Engineer: The target is an FAD-binding FR-type domain-containing protein from the Patescibacteria group, possibly a single domain of it.

Target sequence: MTHSLMKLRSFIVEELAWETSACFTLRLKPESPDELFDFLPGQWVYLHLLNEDGSSWARAAFSVASAPEGSKELLEFGIKVYGDFTKRASNLIPGDKVTLQGPFGRFVLTEGESNLVMFAGGIGISPLLSMIRSLAARNADVDITLFYSNKTVEDIAYREELERIKKAWPHLRIIHFLTQEASLPEGFEAELGRLDAARLDQYLPNPSAPMYFMCGPRAFMEQVRTLLSERSVDVKKRLQEELFG

Starting minibinder: MKRLEDYSEETIKKALKRRFGKDFDKIKIYYIDENDPNDAFIEGERDGGKTSVSEDFLEILEELE

Analyst: Every structure and outcome here is a computed prediction, untested by experiment.

Engineer: What does Glu45Trp do in the binder's second strand?

Analyst: It is predicted to bind much more tightly, and this design becomes the reference. Glu45 lies against target Arg106 and forms a salt bridge with it. Trp45 keeps the contact, while binder Glu43 takes up the salt bridge. An indole ring suits arginine's flat, charged end, which may outweigh the loss of a bridge between binder Lys22 and target Glu222.

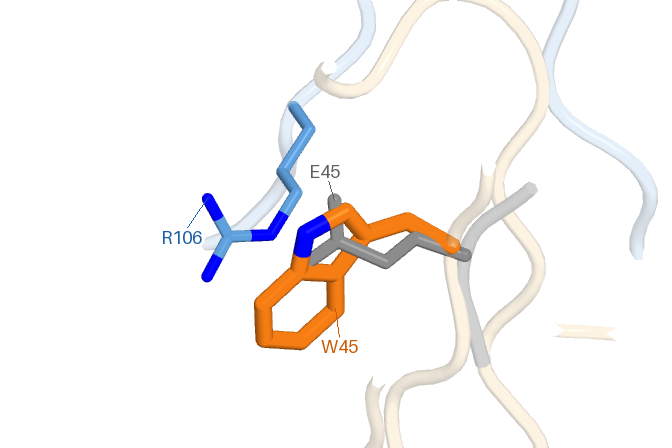
Glu45Trp beside target Arg106, with the old side chain in gray, the new one in orange and the target in blue. These views use one predicted model apiece and draw its polar contacts as dashes; the text counts only contacts that most of the models share.

Engineer: With Trp45 carried forward, what about Lys22Arg, Tyr30Ile and Lys50Arg together?

Analyst: Predicted affinity is far lower. In the reference, binder Lys22 touches target Leu243, Tyr30 meets target Phe104, and Lys50 lies along target Lys237 and Gln240. The variant has no reliable placement, so the responsible substitution is unclear.

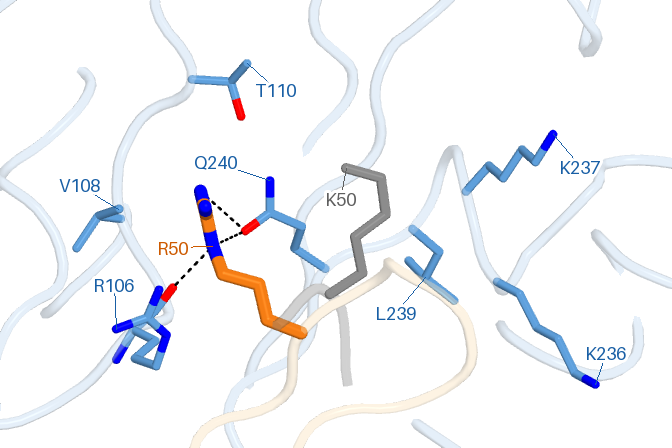
Lys50Arg, with target residues including Lys236, Lys237, Leu239 and Gln240.

Engineer: And Asp47Asn, in the loop after the second strand?

Analyst: That is a poorer predicted binder. Both side chains touch target Lys236, and binder Lys50 even adds a contact with target Met211. The shape hardly changes, so the likely cost is losing a negative charge near the target's lysine.

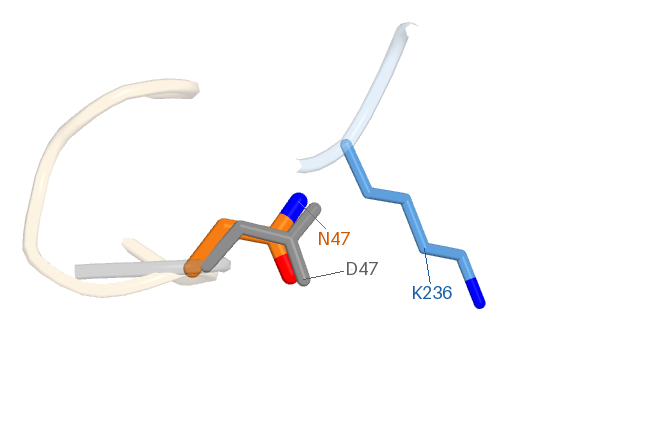
Asp47Asn next to target Lys236.

Engineer: How does Glu43Arg fare in the second strand?

Analyst: It is predicted to be very damaging. Binder Glu43 pairs with target Arg106 in the reference, whereas the variant cannot be positioned with confidence. Repulsion between the arginines is a plausible cause.

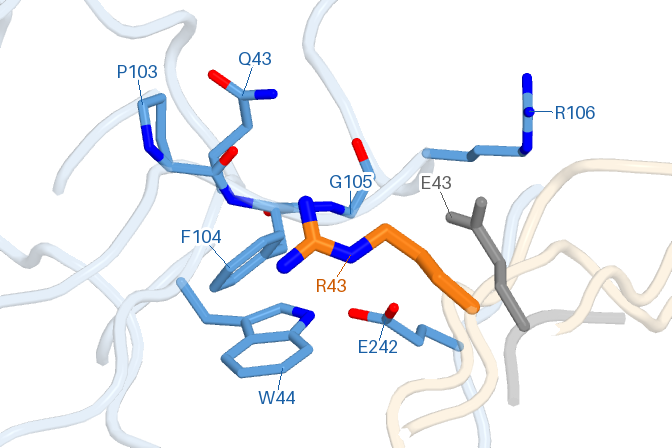
Glu43Arg overlaid on the reference pose, near target Trp44, Phe104, Arg106 and Glu242.

Engineer: What about Glu43Gln at the same position?

Analyst: This is predicted to be harmful, though less so than arginine. Gln43 still rests against target Arg106 but cannot form a salt bridge. New hydrogen bonds appear nearby, while contacts with target Lys236 and Trp44 from binder Asp47 and Ser54 disappear. The trend suggests that negative charge suits this position best.

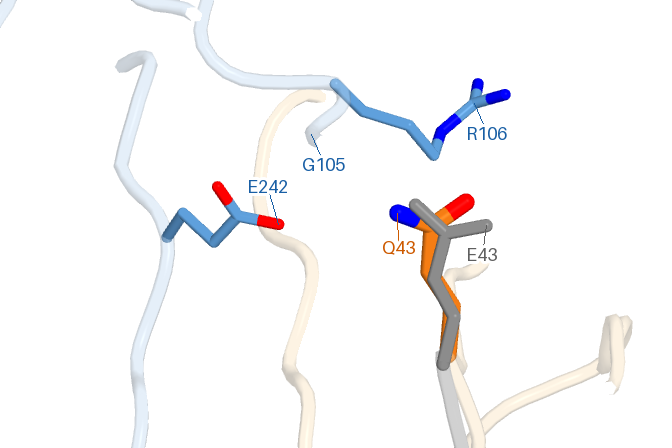
Glu43Gln with target Gly105, Arg106 and Glu242.

Engineer: Back in the loop, what does Asp47Leu do?

Analyst: It is predicted to bind more weakly. Unlike aspartate, leucine makes no lasting contact with target Lys236, and binder Ser54 leaves target Trp44, although new contacts form at target Met1. As with asparagine, the missing charge may be the problem.

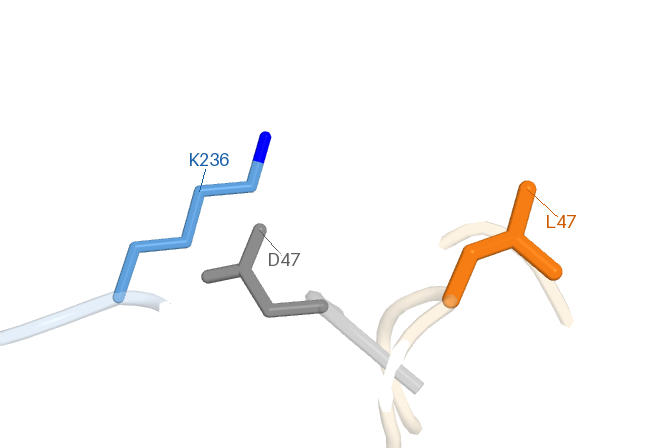
Asp47Leu and target Lys236.

Engineer: What happens with Phe20Tyr, Ile32Phe and Glu55Tyr?

Analyst: Predicted affinity is lower. Binder Phe20, in the first helix, sits against target Leu243 and Gly245, but Tyr20 only grazes the target. Phe32 keeps isoleucine's contacts with target Met6, Tyr46 and Arg59 and adds Gln101, while Tyr55 loses a faint contact with target Gly245. Binder Lys50 also loses its backbone bond to target Glu241. The blame cannot be divided among the substitutions.

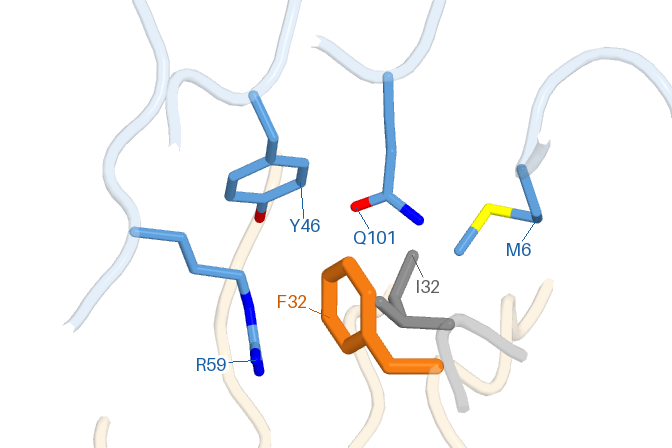
Ile32Phe among target Met6, Tyr46, Arg59 and Gln101.

Engineer: And Thr51His, in the third strand?

Analyst: That is a much poorer predicted binder. Thr51 hydrogen-bonds to target Glu241, whereas histidine bonds to the backbone of target Lys236. The binder shifts, and its Lys50 and Ser52 lose their backbone pairing with Glu241. The larger ring probably does not fit where the strands meet.

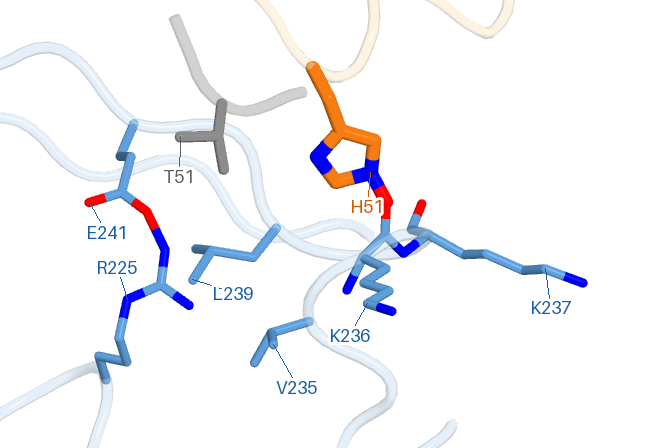
Thr51His with target residues including Lys236, Lys237 and Glu241.

Engineer: What does Phe41Gln do in the second strand?

Analyst: It is predicted to be damaging. Binder Phe41 nestles among target Trp44, Tyr46 and Phe104. With glutamine, the binder docks differently and this residue meets target Tyr82. That aromatic patch seems to need a hydrophobic partner to anchor the binder.

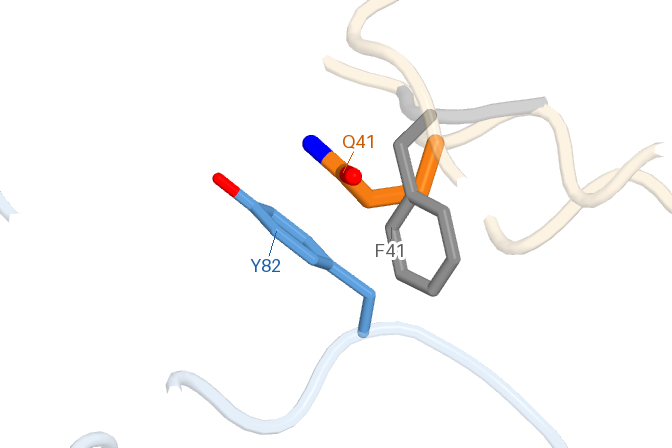
Phe41Gln near target Tyr82, with the old binder overlaid on the new pose.

Engineer: How about Gly49Leu, in the loop before the third strand?

Analyst: The design is predicted to bind far more weakly, and no dependable arrangement emerges. Binder Gly49 only brushes target Arg106, so lost contacts explain little. The loop may need glycine's small size or unusual backbone angles.

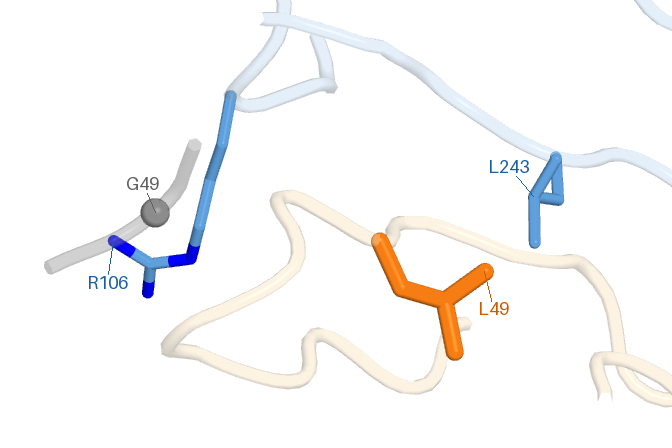
Gly49Leu overlaid on the reference pose, with target Arg106 and Leu243.

Engineer: What about Ile32Thr, in the loop after the first strand?

Analyst: It is predicted to be harmful. Isoleucine covers target Met6, Tyr46 and Arg59. Threonine trades that for hydrogen bonds to target Arg59 and Gln101. These apparently do not repay the lost nonpolar packing.

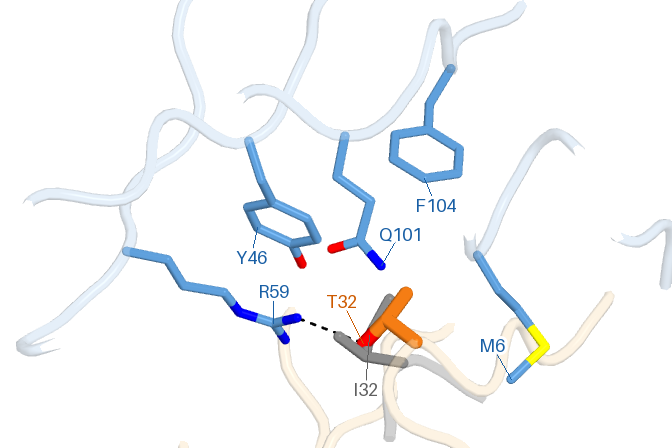
Ile32Thr with target Met6, Tyr46, Arg59, Gln101 and Phe104.

Engineer: And Phe20Val, Asp39Asn and Asp47His together?

Analyst: Predicted affinity is much lower, and the binder's placement becomes uncertain. The substitutions remove the ring beside target Leu243, the acid paired with target Arg59 and the acid near target Lys236. Any of these losses could contribute.

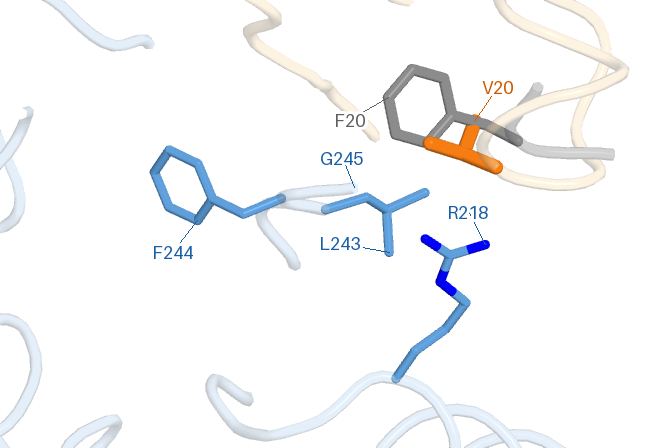
Phe20Val with target Arg218, Leu243, Phe244 and Gly245.

Engineer: What do Arg19Lys, Ser52Thr and Ser54Asn do?

Analyst: Together they are predicted to be tolerated, with about the same outcome, so the reference stays. Binder Lys19 keeps arginine's backbone bond to target Arg218. In the third strand, Thr52 preserves the pairing with target Glu241 and Leu243 and also touches target Arg106. Asn54 stays against target Trp44 and adds bonds to target Glu242 and Leu243. Backbone bonds can survive conservative changes, and the extra contacts bring no evident net gain.

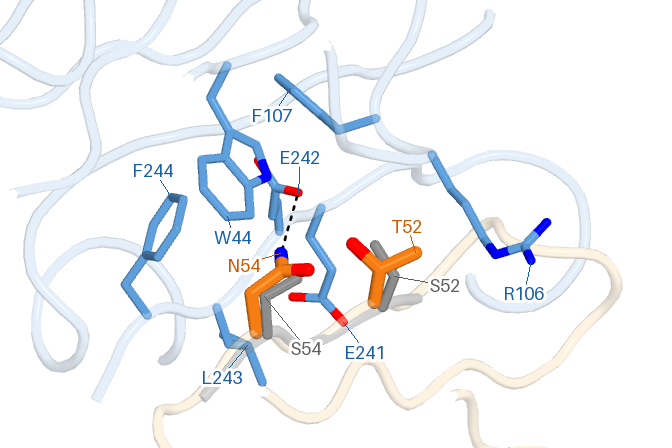
Ser52Thr and Ser54Asn with target Trp44, Arg106 and Glu241 through Phe244.

Engineer: How do Asp47Glu, Glu55Gln and Asp56Glu fare?

Analyst: They are predicted to be advantageous, and this design becomes the reference. In the third strand, binder Glu56 keeps aspartate's hydrogen bond to target Tyr46 and also forms a salt bridge with target Arg59, perhaps through its longer reach. Gln55 settles against target Gly245, which Glu55 only skims. Glu47 keeps the charge but leaves target Lys236, where binder Lys50 gains a backbone bond. There are costs: binder Ser54 leaves target Trp44, and binder Glu43 loses its bridge to target Arg106 and sits near the like-charged target Glu242. No single substitution can take the credit.

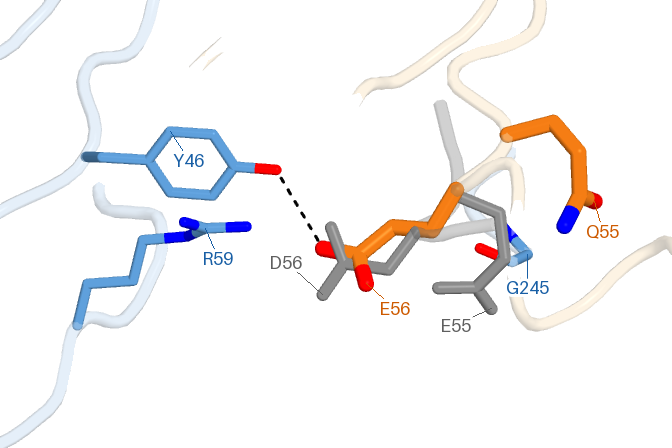
Asp56Glu and Glu55Gln with target Tyr46, Arg59 and Gly245.

Engineer: From that reference, what about Trp45Glu, Lys50Phe and Glu56Lys?

Analyst: The combination is predicted to be highly damaging, leaving no trustworthy binding mode. It removes the ring on target Arg106, replaces the lysine running along target Lys236 to Gln240, and reverses the charge facing target Arg59. The earlier comparison favors tryptophan at binder position 45, but the other effects are not isolated.

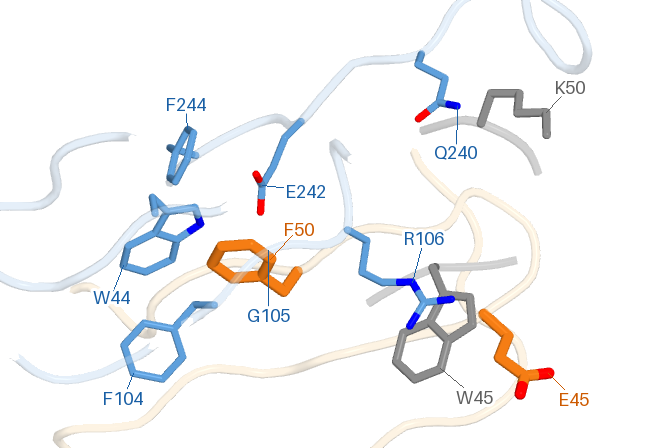
Lys50Phe and Trp45Glu overlaid on the reference pose, near target Arg106, Gln240 and Glu242.

Engineer: And Asp33Glu, Glu43Gly and Lys50Arg?

Analyst: This is a far poorer predicted binder, with an unresolved position on the target. Binder Asp33 has no persistent target contact, but Glu43 touches target Arg106 and Lys50 has extensive contacts. Losing the acid at 43 fits the earlier results there. Lys50Arg is also suspect, though it never appears alone.

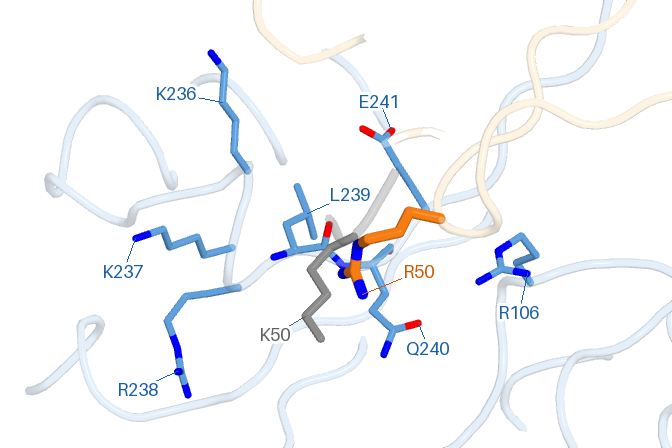
Lys50Arg overlaid on the reference pose, with target Arg106 and Lys236 through Glu241.

Engineer: Which design is best overall?

Analyst: The one carrying Glu45Trp, Asp47Glu, Glu55Gln and Asp56Glu. It is predicted to bind much more tightly than the start, with a confidently modelled interface.

Final sequence: MKRLEDYSEETIKKALKRRFGKDFDKIKIYYIDENDPNDAFIEGWREGGKTSVSQEFLEILEELE

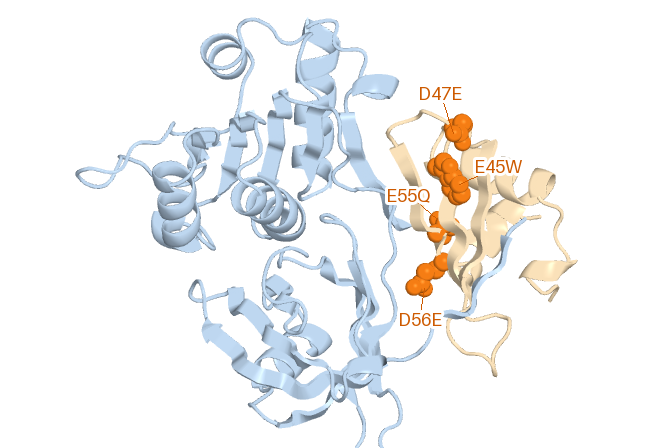
The whole final complex, with the target in pale blue, the binder in pale orange and side chains that differ from the start as orange spheres.

Engineer: What does this target want from a binder?

Analyst: The predictions favor backbone pairing at both ends of the target: binder Ile29 and Tyr31 with target Thr2 and Ser4, and binder Lys50, Ser52 and Ser54 with the target's last strand around Glu241 and Leu243. For side chains, they favor tryptophan at binder position 45 against target Arg106, phenylalanine at 41 in the aromatic patch, isoleucine at 32, compact threonine at 51 and glycine at 49. Acids suit binder positions 43 and 47, near the target's positive charges. Evidence from combined substitutions more tentatively supports Phe20, Lys50 and acids at 39 and 56 facing target Arg59.

They disfavor neutralizing the acids at 43 and 47, putting positive charge opposite target Arg106, adding bulk at 49 or 51, and making 32 or 41 polar.